Reshaping a minibinder against a pseudouridine synthase

A tryptophan on a beta strand, with arginines for neighbours, is the landmark of this site on a pseudouridine synthase from Pseudomonadota. Its partner here is a mostly helical minibinder of 89 residues. All structures and binding outcomes below are computational predictions, presumably reasonable but not measured.

Target sequence: MEATEKVQKLLARAGLGSRREMESIISEGRVSVNGAIIDLGARATEKDKVRVDGKIISIPKQDAMVRRVVAYNKPEGEVCTRKDPEGRKTVFDVLPNPGKGRWIAIGRLDLNTAGLLLFTNDGELANRLMHPSYELEREYAVRVNGEVTEDTLKSLRSGVALEDGMAHFDKIRHSGGEGFNQWYHVTLKEGRNREVRRLWEAVGCQVSRLIRVRYGMVTLERGLRRGAWLELEPKAVAEIEKNVGLSPSARSFKRTTDSTKQRKKQFKYKSKKPSTRRTRR

Starting binder: MKKLKFTSKEELKEFLKNNEEFKELFEDYDDDYIEDLVEDFFELYEEYKEEGKLSDEDIKEFLDDFAVMNMIPVGLLYEVFKDVFVPEE

This is the structural model for those sequences.
């Protein structure tokens, strides 16, 4: 059960004005709760039907936190733990101050795997982004040592037996190289332990470099340098929330996080649309 | 066997900044970004070179790796670097 609060506080949190302004509106008899006009001092929760001048007001939760998502381009040699008994550099050592709460890594990358690693300050968002039922795609660039034939690729697409069950790549495309070392981009809808490496090993190949380039709808962009991080804009976070069935966070009723410019200020990102692409026609 | 004709990171940085095709791809990126990219280039180059030299096969593999690791079209790198590795006599 949510604790009640004074209605002027609820209305201020909804963005209608200051608490003092809301007190005036209440005193004028312009506010109802569950169909009853209220007086100053009345209390309610965000679940009550609150109206001002007959219009229903959407009240955010009392303790709503602004959801933040950081994309990190993890170098090889960093571990995905907060505390490494061997004293190795961890992915958490370079992240910005989370403010309220703590950073939660969304999945893991092995010590020798590089690329996109996401973090959020919101446990529910993290849980949903990792939950198997959403079948979020993970895409990797993989440097493969060995003979890769059409039969090899067919097996990887249709399925191979691993110790923990059948596995396959949903997509495989050649992306570089000729001869004994070649690059592929591969896509999975799950994240079993060392799965990309084990799939290639099962067909007689070895993985010499492995880079995660996409997690769900978040792509590792060229402008995000190795070892750098970028905080996603509120619009991008909202799209991620929709994709996993979450209600929007309180950001639409609170300030956006202009404080995300620490590492980002030193880094030009290809986030604006190039007008030359549209105007060349 | 060939060697990189540039003797310093600054030479490579200036070469890249003045290459028409390369700078078009990176026109929105500042000087610090290009410096980091050049640092990454030489880190990878050190893994490949043998006594300051590379075979033609190693040059192709090096460029393939650098391109994919930095999301650069491989064909662009082949064109940009076609005369950058020179024979050693």
């Amino acid at each position: 059960m949510e604790a009640t609060e004074k209605v002027q506080k609820l209305l201020a949190r909804a963005g209608l004005g200051s608490r003092r302004e809301m007190e005036s509106i209440i005193s004028e008899g312009r506010v109802s709760v569950n169909g009853a006009i209220i007086d100053l001092g009345a209390r309610a929760t965000e679940k009550d039907k609150v109206r001002v001048d007959g219009k229903i007001i959407s009240i955010p939760k009392q303790d709503a936190m602004v959801r933040r998502v950081v994309a990190y381009n993890k170098p090889e040699g960093e571990v995905c733990t907060r505390k490494d008994p061997e004293g190795r550099k961890t992915v958490f050592d370079v992240l910005p101050n989370p403010g309220k709460g703590r950073w939660i890594a969304i999945g893991r990358l092995d010590l020798n795997t590089a690329g996109l690693l996401l973090f959020t300050n919101d446990g529910e968002l993290a849980n949903r982004l990792m939950h198997p039922s959403y079948e979020l795609e993970r895409e990797y660039a993989v440097r493969v040592n060995g003979e890769v034939t059409e039969d090899t690729l067919k097996s990887l697409r249709s399925g191979v037996a691993l110790e923990d069950g059948m596995a396959h790549f949903d997509k495989i495309r050649h992306s570089g190289g000729e001869g004994f070392n070649q690059w592929y981009h591969v896509t999975l809808k799950e994240g079993r332990n060392r799965e990309v490496r084990r799939l290639w090993e099962a067909v007689g190949c070895q993985v010499s470099r492995l880079i995660r380039v996409r997690y769900g709808m978040v792509t590792l962009e060229r402008g995000l340098r190795r070892g750098a991080w970028l905080e996603l804009e509120p619009k991008a976070v909202a799209e991620i929330e929709k994709n996993v069935g979450l209600s929007p966070s309180a950001r639409s009723f609170k300030r956006t996080t202009d404080s995300t410019k620490q590492r980002k200020k030193q880094f030009k990102y290809k986030s604006k649309k190039p007008s030359t692409r549209r105007t060349r026609r | 066997m060939k060697k990189l004709k540039f003797t310093s990171k600054e030479e490579l940085k200036e070469f890249l900044k003045n290459n028409e095709e390369f700078k078009e791809l990176f026109e929105d990126y500042d000087d610090d970004y290009i410096e980091d990219l050049v640092e990454d280039f030489f880190e990878l180059y050190e893994e490949y070179k043998e006594e300051g030299k590379l075979s033609d096969e190693d040059i192709k593999e090096f460029l393939d790796d650098f391109a994919v690791m930095n999301m650069i079209p491989v064909g662009l790198l082949y064109e940009v670097f076609k005369d950058v590795f020179v024979p050693e006599e």

On the binder's fourth helix, Asp65, Val68 and Met69 surround target Trp183, while Glu61 and Asp65 pair with target Arg143. Binder Leu25, Phe26, Tyr29, Tyr33 and Met71 gather around the target loop bearing Arg222, and acids on the third helix reach target Arg209 and Arg226. Each mutant is made from the best binder so far, called the reference, and compared with it.

The first mutant changes Leu25 to Ile, Asp36 to Leu and Asp65 to Glu, and by the model's reckoning it binds far more weakly than the reference. Asp65 forms salt bridges with target Arg143 and Arg209 and a hydrogen bond to Trp183, whereas the longer Glu65 holds only Arg209. Leu36 gains packing against target Arg225, but the binder shifts and Ile25 leaves Arg222. Keeping a charge, it seems, need not keep its geometry.

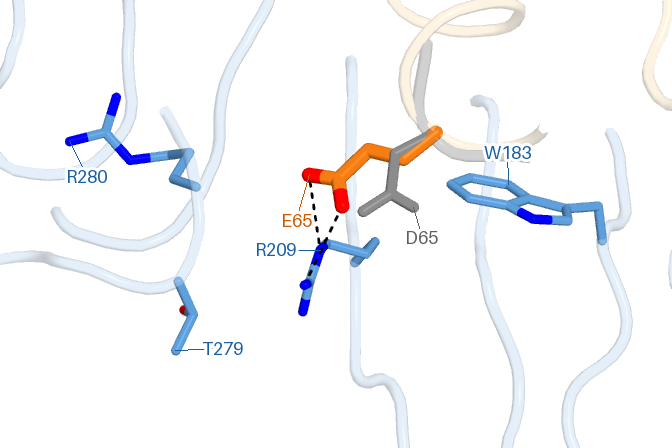
Asp65 to Glu, with the old side chain gray, the new one orange, and target residues including Trp183 and Arg209 blue. Throughout, dashed lines are the polar contacts of just the one model drawn; the description keeps to bonds found in a majority of the models.

Carrying Asp28 to Trp, Tyr29 to Glu and Asp40 to Tyr, the binder is predicted to be far weaker than the reference. The model cannot place it reliably, so only the old contacts offer clues. The substitutions remove a ring that rests on target Gly223 and a charge that pairs with Arg226, and either loss could matter.

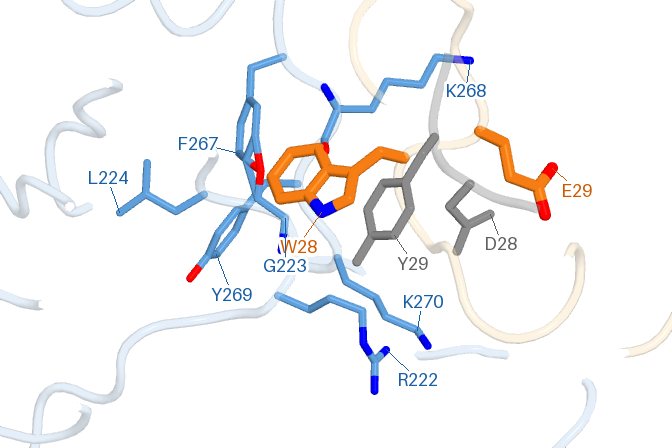
Asp28 to Trp and Tyr29 to Glu, laid onto the reference pose near target Arg222, Gly223 and Lys270.

With Leu25 to Asp, Asp64 to Tyr and Met69 to Trp included, the binder is expected to fall far short of the reference. No dependable pose emerges. Flexible Met69 fits among target Trp183, Arg209 and Ile211, where a rigid indole may be too large, and Asp25 gives up leucine's nonpolar surface beside target Arg222.

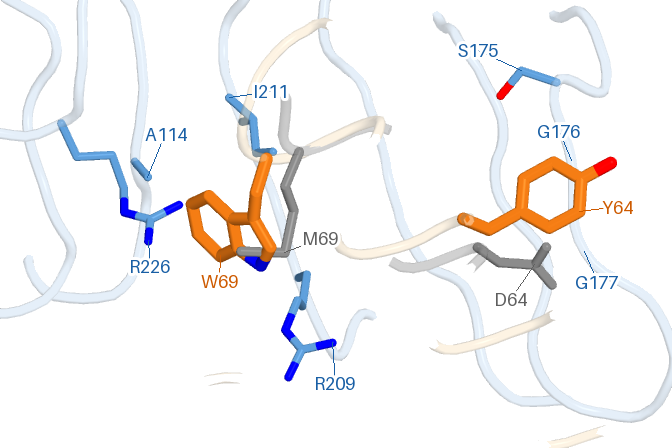
Met69 to Trp and Asp64 to Tyr, with target Gly177, Arg209 and Ile211.

Versus the reference, the mutant with Tyr29 to Leu, Phe62 to Met and Val68 to Glu is predicted to be the weaker binder. Glu68 stays against target Trp183 and adds hydrogen bonds to Ser175 and His185. However, Leu29 loses target Gly223, and in the shifted pose binder Lys60 parts from target Glu178. New hydrogen bonds may not repay such losses, or the cost of stripping water from a carboxylate.

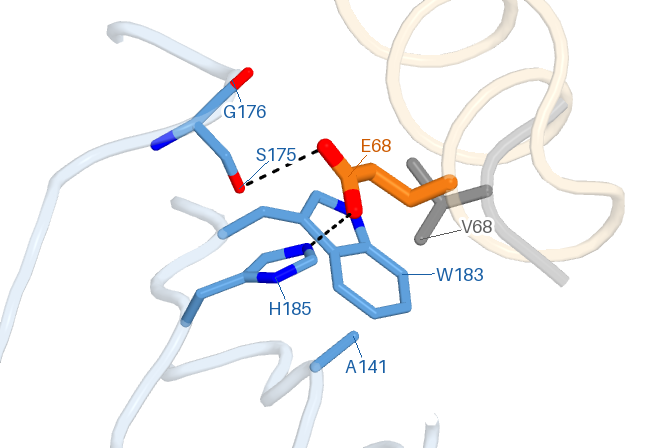
Val68 to Glu, with target Ser175, Trp183 and His185.

Changing Asp28 to Glu, Tyr29 to Leu and Tyr33 to Glu leaves the modelled binder holding the target far less tightly. Tyr33 lies against target Gly223 and Arg225 and hydrogen bonds to the Arg222 backbone. Glu33 merely grazes Arg225, and Leu29 finds no lasting partner. This suggests that the target loop, although positively charged, is better served here by aromatic rings.

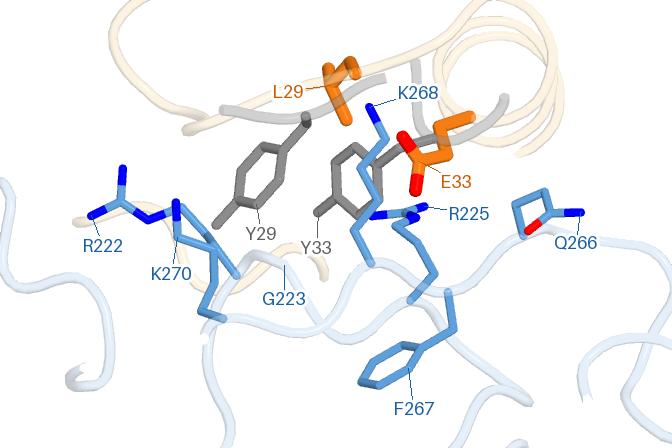
Tyr33 to Glu and Tyr29 to Leu, with target Arg222, Gly223 and Arg225.

The next mutant takes Phe26 to Asn, Asp32 to Thr and Asp65 to Leu. The computed outcome for binding is a steep decline, with no trustworthy pose. Leucine is close to aspartate in shape but cannot reproduce its salt bridges or hydrogen bond, and Asn26 lacks the ring that leans on target Arg222.

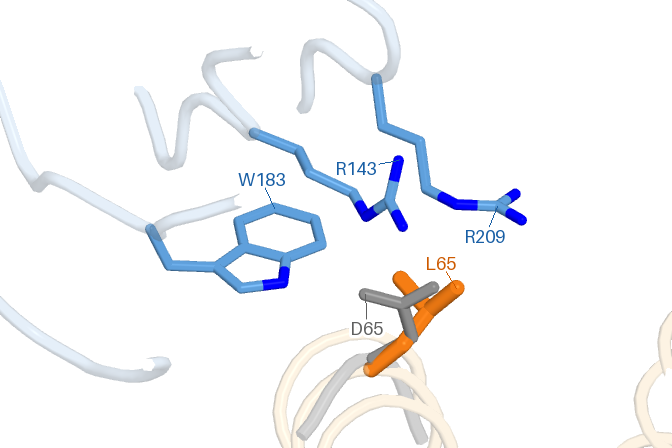
Asp65 to Leu, laid onto the reference pose beside target Arg143, Trp183 and Arg209.

By the model's reckoning, combining Leu25 to Phe, Tyr33 to Leu, Tyr48 to Asp and Asp65 to Glu gives a far weaker binder than the reference. Its placement is uncertain. The departing tyrosines hydrogen bond to the target's Arg222 backbone and to Arg143, respectively, so with Asp65 also lengthened, both halves of the interface are plausibly disturbed.

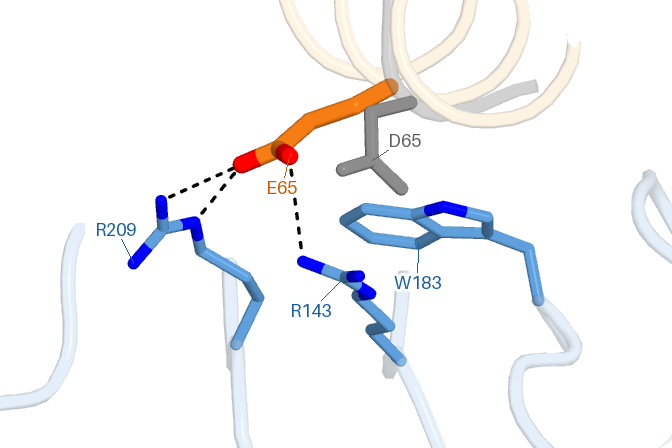
Asp65 to Glu, with target Arg143, Trp183 and Arg209.

Carrying Glu43 to Tyr, Glu47 to Asp, Asp65 to Thr and Met71 to Trp, the binder is predicted to be much weaker and has no settled pose. In the reference these acids all pair with target arginines, and the substitutions either remove the charge or shorten its reach. Tryptophan may also crowd the spot where Met71 nestles against target Leu220, Glu221 and Arg222.

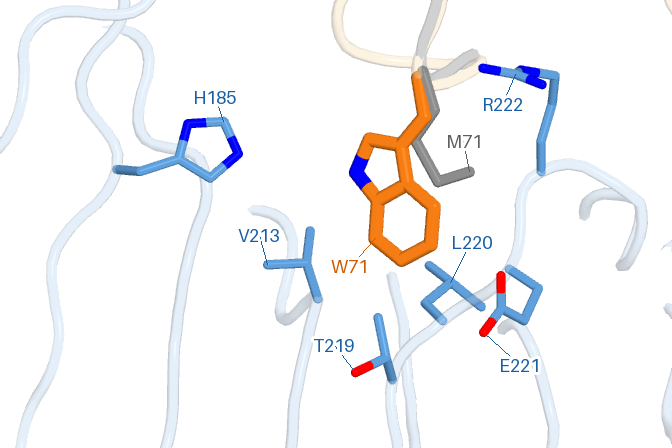
Met71 to Trp, laid onto the reference pose near target Leu220, Glu221 and Arg222.

With Asp30 to His, Asp65 to Ser and Met69 to Tyr in place, the binder is expected to underperform the reference by a wide margin. The new contacts cannot be read with confidence. Asp30 only skims the target, so suspicion falls on the uncharged Ser65 and bulky Tyr69, both replacing partners of target Trp183 and Arg209.

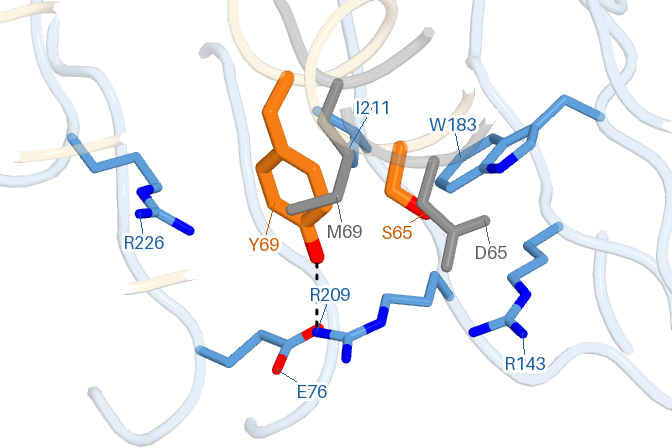
Met69 to Tyr and Asp65 to Ser, with target Arg143, Trp183, Arg209 and Ile211.

Versus the reference, the mutant with Lys2 to Leu, Glu27 to Lys and Asp58 to Asn is predicted to be the stronger binder. None of these positions steadily touches the target before or after. The pose adjusts, letting binder Glu61 pack against target Arg143 and binder Val74 meet target Gly176, so the benefit appears indirect. This mutant becomes the reference.

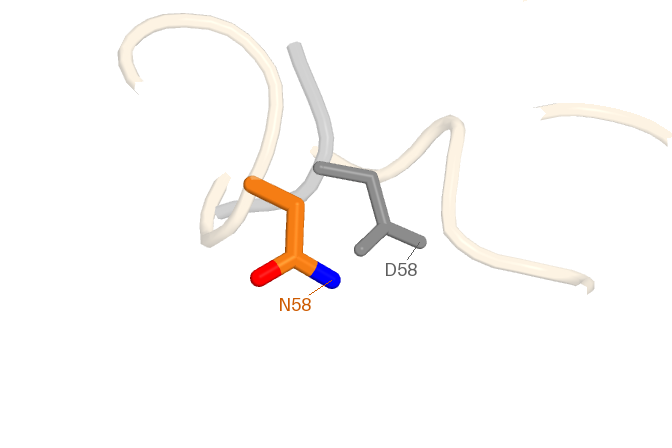
Asp58 to Asn, with the old binder laid onto the new pose and no target residue near enough to draw.

Changing Tyr33 to Asn, Leu37 to Glu and Pro73 to Glu leaves the binder gripping far less tightly in the model. Asn33 keeps none of tyrosine's hold on the target's Arg222 loop, and Glu37 only brushes target Arg225, against which leucine packs. Binder Leu25 and Tyr29 lose packing too. Again, an acid offered near an arginine seems a poor exchange for a fitted surface.

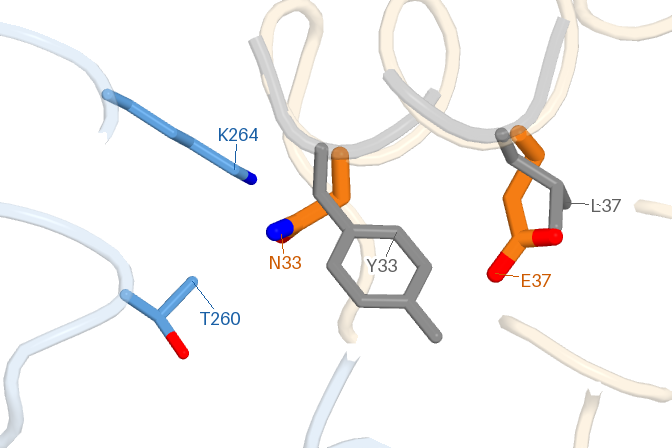
Tyr33 to Asn and Leu37 to Glu, with the old binder laid onto the new pose near target Thr260 and Lys264.

Another mutant takes Val68 to Glu, Met71 to Phe and Leu77 to Asp. The computed outcome is a large drop in binding. Locally little looks amiss: Glu68 hydrogen bonds to target Ser175, and Phe71 keeps methionine's contacts while adding target Val213. Elsewhere, binder Asp36 loses target Arg225 and binder Met69 loses target Ile211. Asp77 makes no steady target contact, but a charge in place of leucine could unsettle the binder's fold.

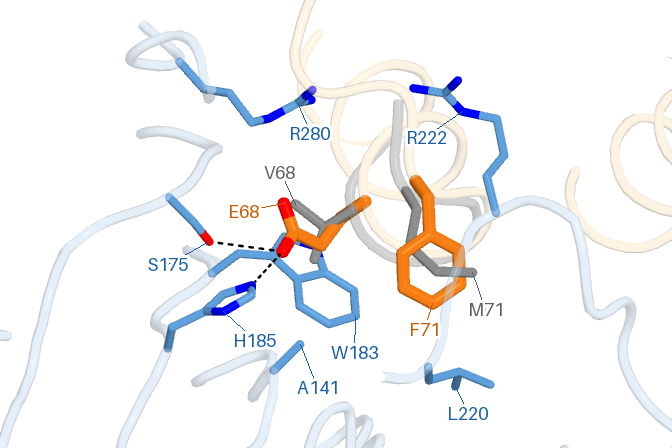
Met71 to Phe and Val68 to Glu, with target Ser175, Trp183, Leu220 and Arg222.

By the model's reckoning, the mutant with Asp32 to Glu, Glu35 to Lys and Val68 to Ile binds more strongly than the reference. Of these positions only 68 touches the target, resting on Trp183 before and after. Isoleucine's extra carbon may cover the indole better, although its effect is not separated from the others. All three substitutions pass into the new reference.

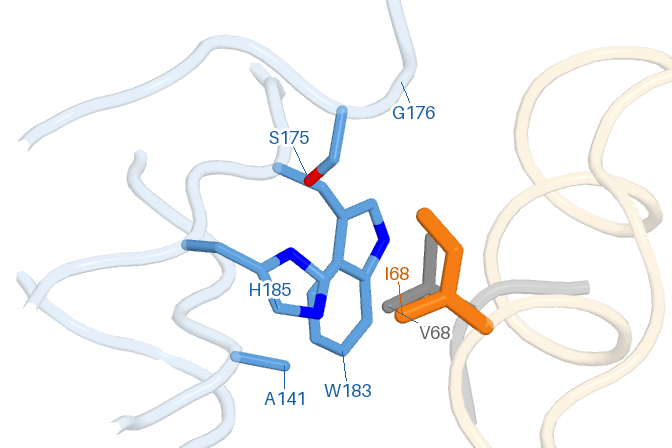
Val68 to Ile, with target Ala141, Trp183 and His185.

Carrying Leu16 to Ile, Leu77 to Met, Phe81 to Met and Val84 to Ser, the binder is predicted to be stronger than the reference. Neither the old nor the new side chains engage the target, so internal repacking is a possible cause. Binder Lys60 and Asp64 settle against target Glu178 and Gly177, respectively, while Asp65 gives up its salt bridge to target Arg209. This mutant is now the reference.

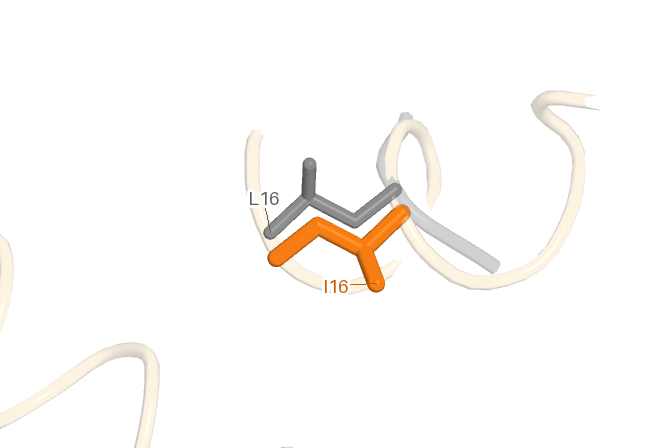
Leu16 to Ile, with the old binder laid onto the new pose and no target residue within drawing range.

With Leu44 to Ala, Glu47 to Asp, Glu61 to Lys and Asp65 to Ser included, the binder is expected to trail far behind the reference, and its pose is unresolved. Glu61 and Asp65 both pair with target Arg143, so reversing one charge and deleting the other plausibly turns attraction into repulsion. The shorter Asp47 may also struggle to reach target Arg209.

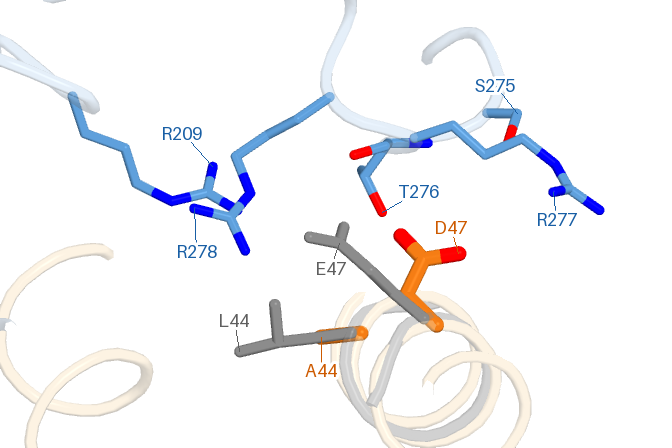
Glu47 to Asp and Leu44 to Ala, laid onto the reference pose near target Arg209 and Thr276.

Versus the reference, the mutant with Tyr29 to Glu, Glu57 to Lys and Met71 to Leu is predicted to bind about equally well. Like methionine, Leu71 sits against target Leu220 and Arg222 and keeps the backbone hydrogen bond to the latter. Glu29 loses most of tyrosine's contact with that loop, suggesting the ring is dispensable in this setting. These substitutions are not carried forward.

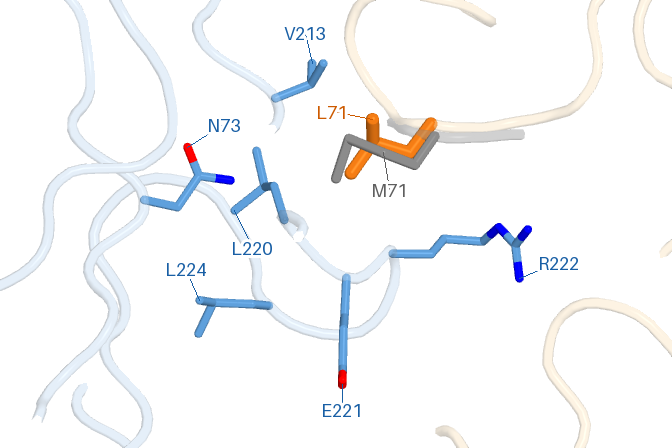
Met71 to Leu, with target Val213, Leu220 and Arg222.

The best design is therefore the standing reference, which combines Lys2 to Leu, Leu16 to Ile, Glu27 to Lys, Asp32 to Glu, Glu35 to Lys, Asp58 to Asn, Val68 to Ile, Leu77 to Met, Phe81 to Met and Val84 to Ser. It is predicted to bind far better than the start, through a confidently modelled interface.

Final binder: MLKLKFTSKEELKEFIKNNEEFKELFKDYDDEYIKDLVEDFFELYEEYKEEGKLSDENIKEFLDDFAIMNMIPVGLMYEVMKDSFVPEE

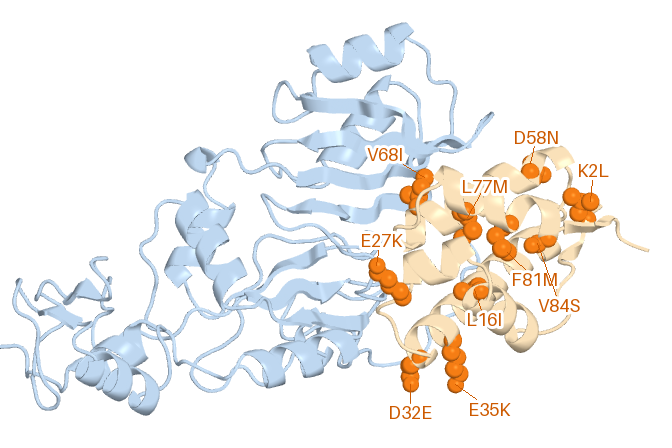
The final complex, with the target pale blue, the binder pale orange and side chains that differ from the start as orange spheres.

The predictions favor a binder that meets this target's arginines with well-placed acids: Glu61 and Asp65 for target Arg143, Glu47 for Arg209, and Asp36 and Asp40 for Arg225. They favor aliphatic Ile68 and flexible Met69 against target Trp183. Along the target's Arg222 loop they favor Tyr33, supported by nonpolar Leu25, Phe26 and Leu37, with methionine or leucine at binder position 71. Positions away from the interface deserve exploring, since nearly all retained substitutions lie there.

Because substitutions always come in groups, the cautions rest on recurring patterns. The predictions argue against replacing binder Asp65, even with glutamate, and against losing Tyr33, shortening Glu47, putting glutamate at position 68, or placing aromatic rings at positions 69 and 71.